Student: The target is a bacterial protein, molybdenum cofactor biosynthesis protein B, and the binder is a 72-residue minibinder.

Target sequence: MEETSIDVILLNGGTGIAGRDVTVEVVDGLLDKGMPGFGEIFRMLSFTDDIGSAAILSRATAGVIKRTAVFAMPGSTGAVKLAMERLILPELNHVVNELKKDT

Starting binder: MPELFDEARLEKIREAMLESVEAEEAGESFLPPLPLRAEGHDEELRVAVLNIPPGPGAEERLRAAIQRLLNQ

Folding the sequences together gives this model.
């Protein structure tokens, strides 16, 4: 018996630029549609409100696979707080609603 | 459009993500199904939290974990 049940996948970690950091590549390769604004705004907020110019080293990506939203962010407490509180949670209702519209 | 989650549900999601960073060994965590906030709706929100440590095999483990979640 198969169930397609997950609406949101939240990933942390593996988003830096070291050779071992593969999360962004894996997620981006699986997406049907990207949400490039997530990473863009995350880095802007990271620059202005968190770590300054070090934000150029921070990667974050989001998008949709079928009707599932996927968000990947760095695995530090500061990064998770920033992404969750400023971007994901404020818009999560809207994102999930958009994915359910055509059913 | 009615809101699908109340503040209590959003807070549970926030807490799960923070726990995955602070106490986490490698692993997958699932929140229990979260009822939608709007009264009269039967739908549930299902959220998974993944923490896959970097290193050898992480690409395949992450891809496999995502594929498992999509096929549940």
């Amino acid at each position: 018996m198969e169930e397609t049940s997950i609406d949101v996948i939240l990933l942390n970690g593996g988003t830096g630029i070291a050779g071992r950091d593969v999360t962004v590549e894996v997620v981006d390769g699986l997406l049907d549609k990207g949400m490039p604004g997530f990473g863009e705004i995350f880095r802007m907020l990271s620059f202005t409100d968190d770590i300054g110019s070090a934000a150029i080293l921070s990667r974050a990506t989001a998008g949709v696979i079928k009707r599932t939203a996927v968000f990947a962010m760095p695995g530090s407490t500061g990064a998770v707080k920033l992404a969750m509180e400023r971007l994901i949670l404020p818009e999560l209702n809207h994102v999930v609603n958009e994915l359910k519209k055509d059913t | 459009m009615p809101e699908l989650f109340d503040e209590a549900r959003l807070e549970k999601i926030r807490e799960a993500m923070l726990e995955s960073v602070e106490a986490e060994e490698a692993g997958e965590s699932f929140l229990p199904p979260l009822p939608l906030r709007a009264e009269g709706h039967d739908e549930e929100l299902r959220v998974a939290v993944l923490n896959i440590p970097p290193g050898p095999g992480a690409e395949e483990r992450l891809r496999a974990a995502i594929q498992r979640l999509l096929n549940q």

What does the site look like?

Tutor: Every structure and verdict on binding here is a prediction from a modelled interface, not a measurement. The target offers a strand edge around Val8 to Asn12, which pairs with the binder's second strand. The binder's first helix lies against target Val80, Met84 and Leu89, and its second against target Val26 and Leu30.

Student: The first mutant has I13M and L50M. Binder Ile13 touches target Leu89, while Leu50 rests against target Ile9 and Leu11. What happens?

Tutor: The prediction is essentially unchanged, so the starting design stays. Met13 also reaches target Leu92, and Met50 loses Ile9 but keeps its backbone hydrogen bonds. Both swaps preserve hydrophobic character, which may explain the tie.

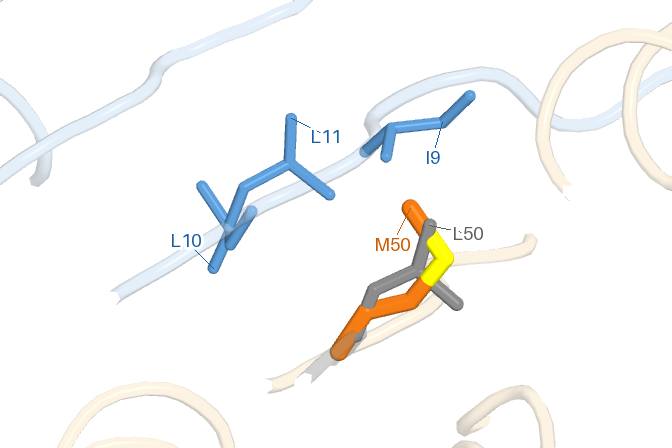
L50M beside target Ile9, Leu10 and Leu11, with the old side chain gray, the new one orange and target residues blue. The close-ups each come from a single predicted structure, whose polar contacts are dashed; the description keeps to bonds found in a majority of the models.

Student: What about L50M with V49I and R63K? Val49 grazes target Leu10, and Arg63 grazes target Val26 and Leu30.

Tutor: It comes out level, and nothing is kept. The longer Ile49 settles against target Leu10, Met50 again loses Ile9, and Lys63 only brushes Val26. These conservative changes seem to matter little together.

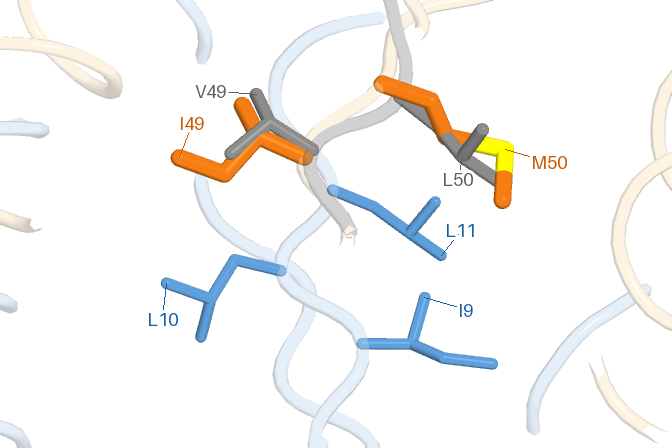
L50M and V49I near target Ile9, Leu10 and Leu11.

Student: Next are V21I, R46N and L70F. Val21 meets target Gly75, Ser76 and Val80; Arg46 lies along target Ser5 to Val8; Leu70 touches target Ile65 and Thr68.

Tutor: The modelled interface holds steady, so the start remains. Of those partners, Ile21 retains only Val80, while Phe70 adds target Thr4 and Ile9. Asn46 preserves the strand pairing, which uses backbone atoms. Gains and losses may cancel.

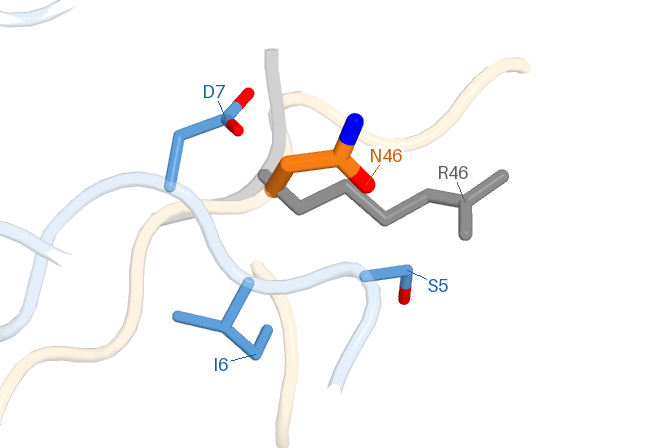
R46N alongside target Ser5, Ile6 and Asp7.

Student: And L10Q, P33E and N51V? Binder Leu10 sits against target Leu89 and Leu92, Pro33 has no stable contact, and Asn51 skims target Asn12.

Tutor: The modelled interface improves greatly, making this the best design so far, with all three carried forward. Gln10 keeps only target Leu89, and Glu33 makes no lasting contact. Val51 packs against target Asn12, as binder Ser20 and Glu24 now do. Valine favors strands and may steady this region, but no substitution can be credited alone.

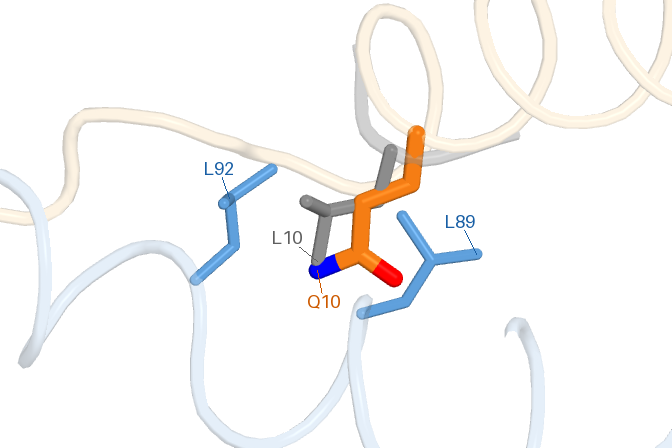
L10Q near target Leu89 and Leu92.

Student: From there, what do L4D and Q10V do? Leu4 covers target Val96 and Asn97 and hydrogen-bonds through the backbone to target Asn93. Gln10 touches target Leu89.

Tutor: This mutant comes out behind in the prediction. Val10 still meets Leu89, but Asp4 only rests against Asn93, and binder Phe5 loses target Val96. A short, charged side chain probably covers that hydrophobic spot poorly, though Val10 may contribute.

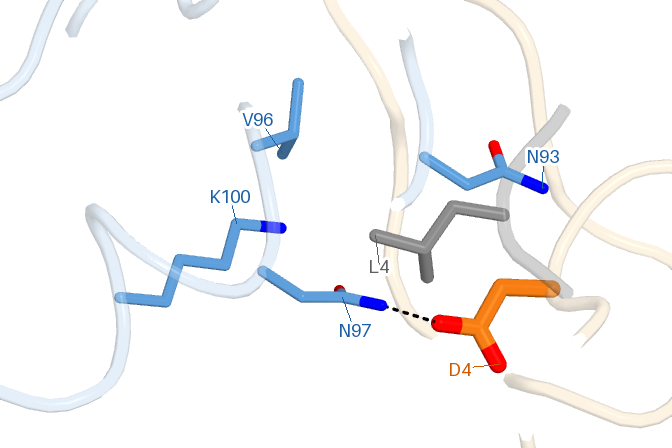
L4D with target Asn93, Val96, Asn97 and Lys100.

Student: How about V47A and R63N? Val47 nestles against target Val8 and Leu10, while Arg63 hardly reaches the target.

Tutor: The modelled interface deteriorates. Ala47 merely brushes target Ile6 and Val8, and Asn63 stays peripheral. Lost hydrophobic bulk at position 47 is the likelier cause.

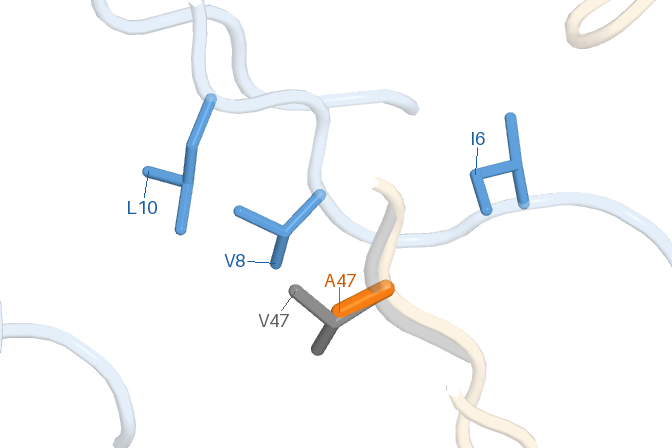
V47A near target Ile6, Val8 and Leu10.

Student: What of F5M alone? Phe5 lies across target Leu92, Asn93 and Val96.

Tutor: It falls behind in the prediction. Met5 keeps Leu92 and Asn93 but loses Val96. Methionine is also hydrophobic, so the broad, rigid ring is probably what suits this surface.

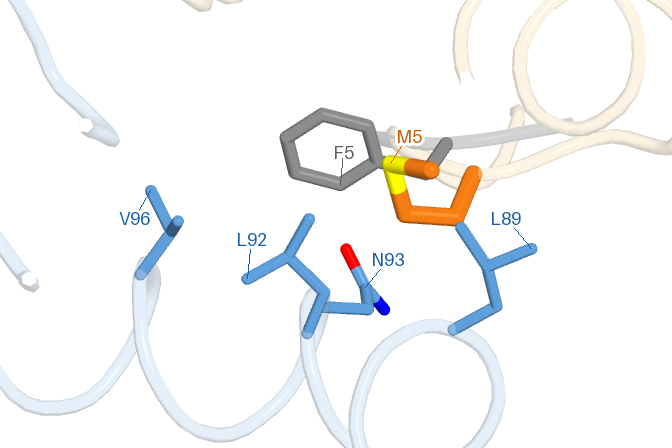
F5M with target Leu89, Leu92, Asn93 and Val96.

Student: Then L45Q and L70P. Leu45 skims target Asp7 and Lys100, and Leu70 contacts target Ile65 and Thr68.

Tutor: Here the modelled interface deteriorates sharply. Gln45 has no stable contact, and Pro70 trades target Ile65 for Ile9. Proline lacks the amide hydrogen that helical bonding uses, so it may distort the second helix's end. The glutamine could hurt too.

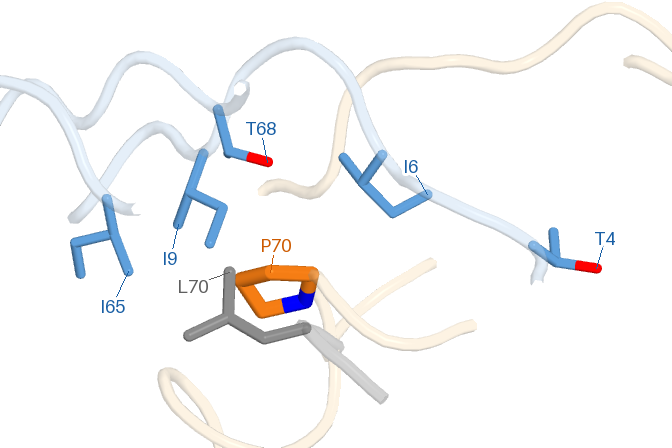
L70P among target Thr4, Ile6, Ile9, Ile65 and Thr68.

Student: What about E24L with L69Q? Glu24 touches target Asn12, Gly13 and Gly75, and Leu69 touches target Ile6 and Ile9.

Tutor: The prediction puts it behind. Leu24 loses target Asn12, as does binder Ser20, and Gln69 loses target Ile6. Putting a hydrophobic group by a polar loop and a polar group by isoleucines could be costly at either end.

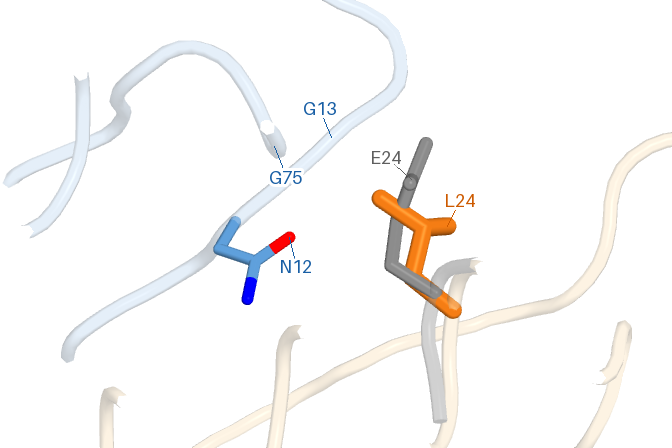
E24L beside target Asn12, Gly13 and Gly75.

Student: And E43R with E59N? Glu43 now only grazes target Lys100, while Glu59 leans on target Val26.

Tutor: The modelled interface deteriorates. Arg43 forms a salt bridge with target Asp7 but brings positive charge close to Lys100. Asn59 shifts to target Val22. Repulsion or the lost Val26 contact may outweigh the new bridge.

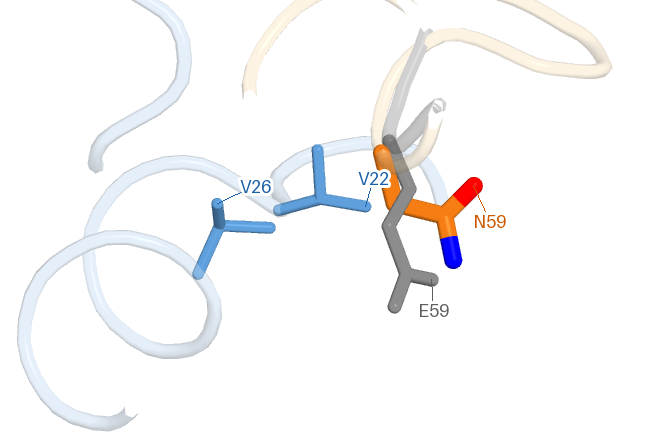
E59N near target Val22 and Val26.

Student: Next come A48N and V51D. Ala48 touches target Ile6 and pairs by backbone with target Val8 and Leu10. Val51 sits against target Asn12.

Tutor: This one comes out far behind in the prediction. Asn48 keeps the pairing but loses Ile6. Asp51 barely reaches Asn12, and binder Ser20 and Glu24 lose their contacts there. Both new residues are polar and poor strand formers, so either might unsettle the strand.

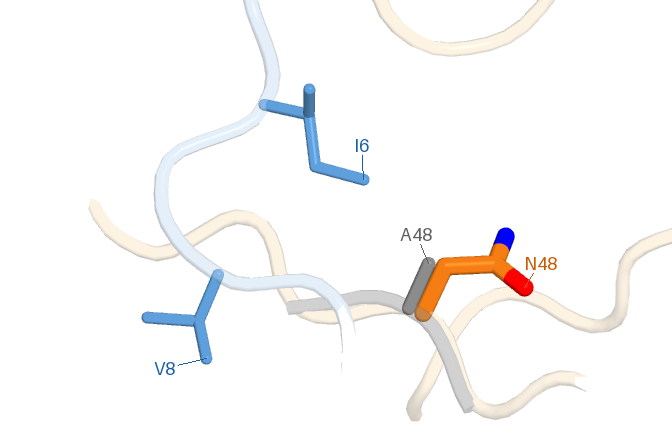
A48N beside target Ile6 and Val8.

Student: What does M1G do? Met1 rests on target His94 and Asn97.

Tutor: The prediction hardly moves, and the substitution is not kept. Gly1 only brushes Asn97, suggesting that the terminal side chain contributes little.

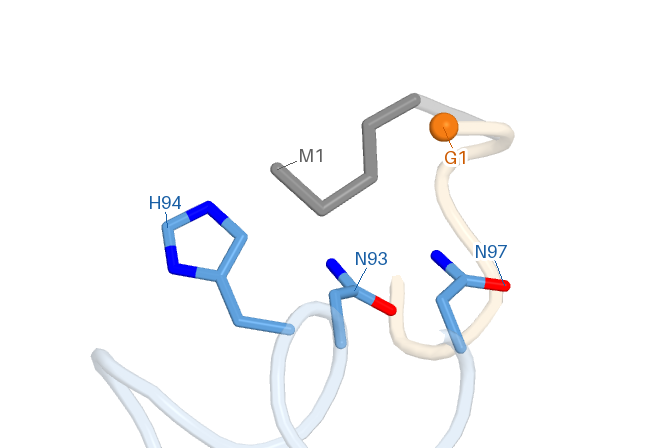
M1G near target Asn93, His94 and Asn97.

Student: And L50A, where the leucine contacts target Ile9 and Leu11?

Tutor: It ties in the prediction, so leucine stays. Ala50 gives up both contacts but retains the backbone hydrogen bonds to target Leu10 and Asn12. Those appear to be this position's main contribution.

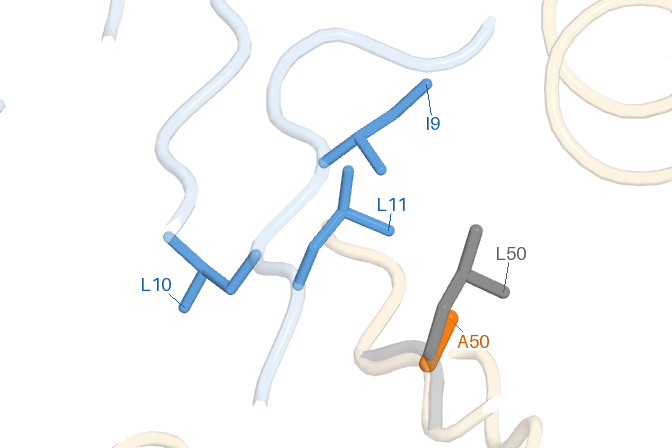
L50A with target Ile9, Leu10 and Leu11.

Student: How does P32K fare? Pro32 has no stable target contact.

Tutor: The modelled interface improves, and Lys32 joins the best design so far. It makes no lasting contact either, and binder Pro2 and Ser20 actually lose some, so contacts don't explain the gain. Replacing proline may suit the binder's own first strand.

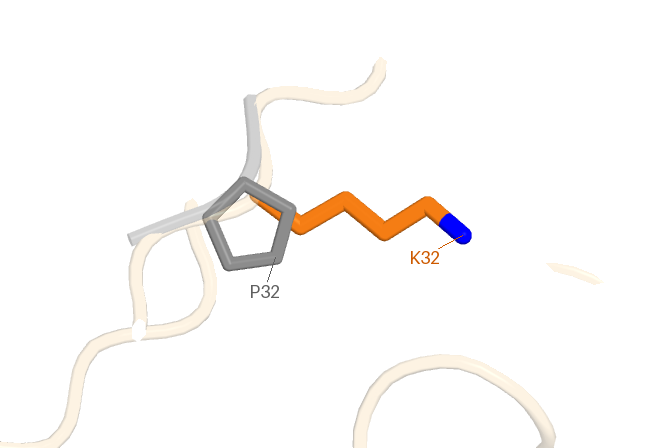
P32K, with no target residue close enough to be drawn.

Student: Now M1G with R9P? In this design neither Met1 nor Arg9 steadily touches the target.

Tutor: The mutant comes out ahead in the prediction, and both substitutions are carried forward. Gly1 grazes target Asn97, Pro9 makes no stable contact, and binder Pro2 regains a backbone hydrogen bond to Asn97. M1G alone was neutral earlier, hinting that Pro9 helps, perhaps by shaping the first helix's start. That was a different background, though.

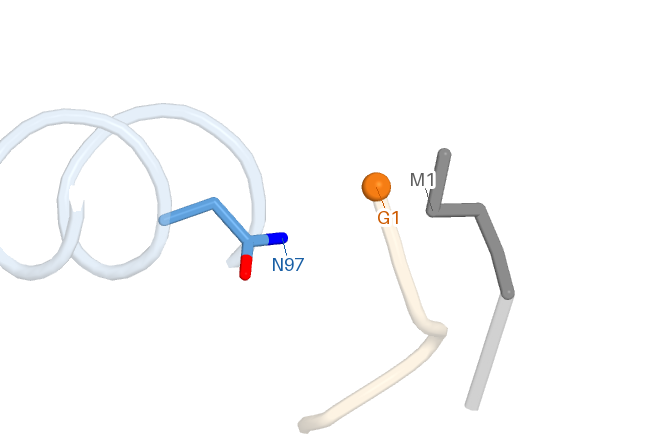
M1G near target Asn97, with the old binder laid onto the new pose.

Student: What about E24Q and V51Q? Glu24 touches target Gly13 and Gly75, and Val51 now only skims target Asn12.

Tutor: The modelled interface is about the same, so neither is kept. Gln24 retains Gly75, and Gln51 lies against Asn12. Position 51 thus seems to tolerate a polar residue, and position 24 may not need its charge.

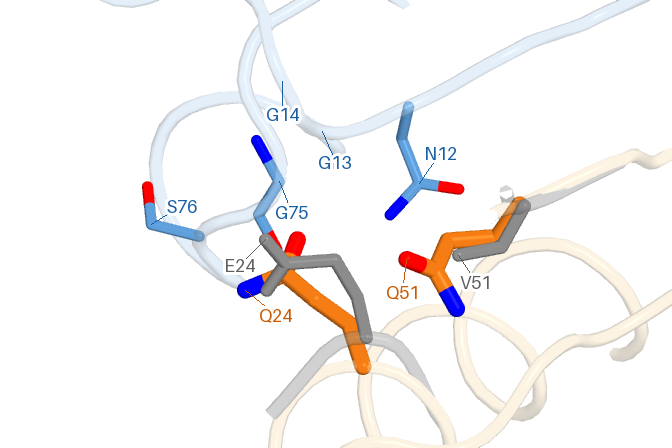
E24Q and V51Q near target Asn12, Gly13, Gly14, Gly75 and Ser76.

Student: Then G1S, P2T and I66H. Gly1 brushes target Asn97, Pro2 hydrogen-bonds by backbone to target Asn93 and Asn97, and Ile66 touches target Leu30.

Tutor: No real difference emerges in the prediction, and the best design so far stands. Ser1 has no stable contact, Thr2 keeps the Asn97 bond, and His66 still meets Leu30. Binder Phe5 gains a backbone bond to Asn93, possibly compensating.

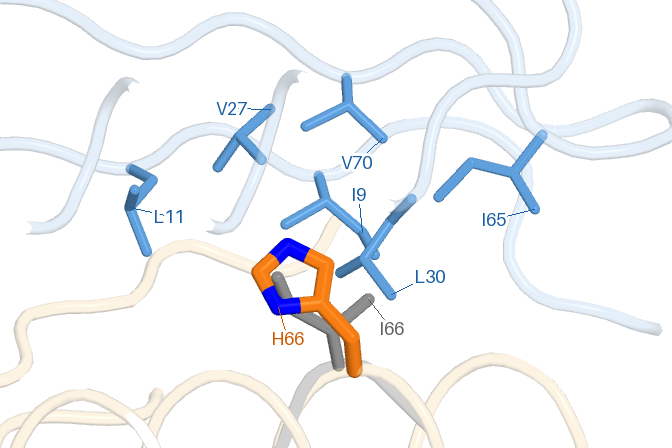
I66H among target Ile9, Leu11, Val27, Leu30, Ile65 and Val70.

Student: What happens with S20Y and A48S? Ser20 hydrogen-bonds to target Asn12, and Ala48 touches target Ile6 from the paired strand.

Tutor: The modelled interface deteriorates badly. Tyr20 presses against Asn12 without the hydrogen bond, and Ser48, like Asn48 earlier, keeps the pairing but loses Ile6. Position 48 may need a nonpolar side chain, although the bulky tyrosine could equally be responsible.

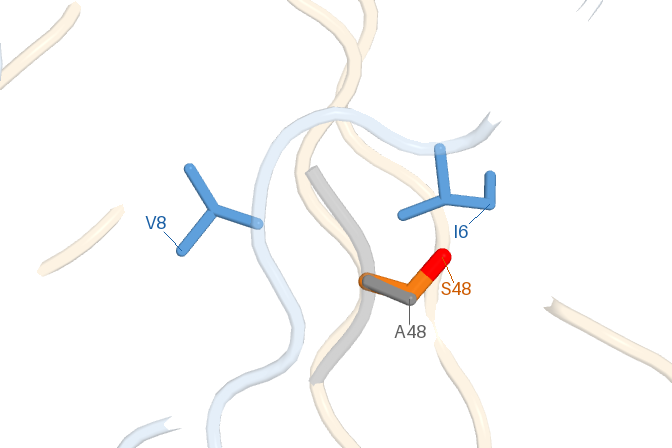
A48S beside target Ile6 and Val8.

Student: And L50R? Leu50 contacts target Leu11 and pairs with target Leu10 and Asn12.

Tutor: The prediction stays level, so leucine remains. Arg50 keeps the pairing and touches Leu11, plausibly through its aliphatic stem. As with methionine and alanine, the backbone seems to do the work.

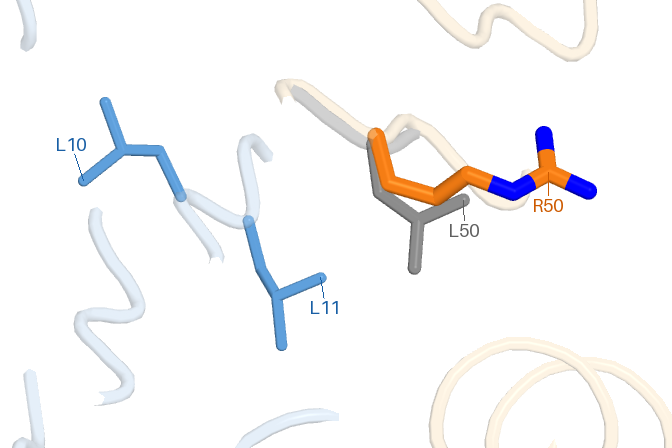
L50R next to target Leu10 and Leu11.

Student: Which design is best overall?

Tutor: The one carrying M1G, R9P, L10Q, P32K, P33E and N51V. It comes out far ahead of the start in the prediction, with a confidently modelled interface.

Final binder: GPELFDEAPQEKIREAMLESVEAEEAGESFLKELPLRAEGHDEELRVAVLVIPPGPGAEERLRAAIQRLLNQ

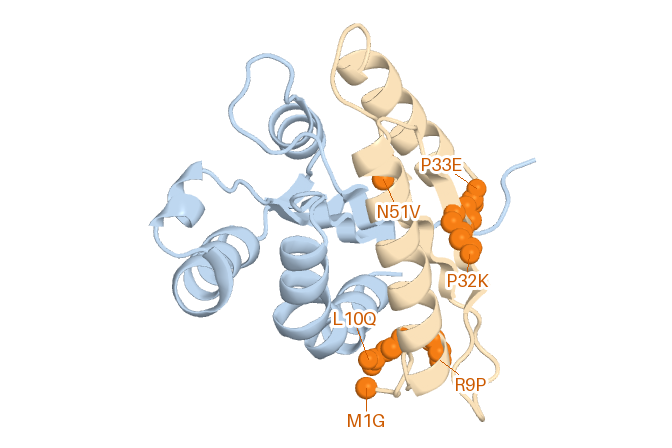
The whole final complex, with the target pale blue, the binder pale orange and side chains that differ from the start as orange spheres.

Student: So what does this target want from a binder?

Tutor: The predictions favor a strand paired with target Asp7 to Asn12 through binder positions 46, 48 and 50, flanked by hydrophobic packing. Position 50 accepts varied side chains. Phe5 against target Leu92 and Val96 has the most direct support. Mutants with several substitutions suggest keeping hydrophobic Leu4, Val47 and Leu69, small nonpolar Ala48, and small polar Ser20 for target Asn12. Binder Met17 against target Met84, and Arg14's salt bridge with target Glu85, are present at both start and finish, but untested.

The predictions also favor Lys32 over proline, and perhaps Pro9, so positions away from the interface deserve attention. They lean against charge at 4, polar residues at 48, aspartate at 51, bulk at 20, positive charge at 43 and proline at 70, though each of those was tried only alongside another substitution.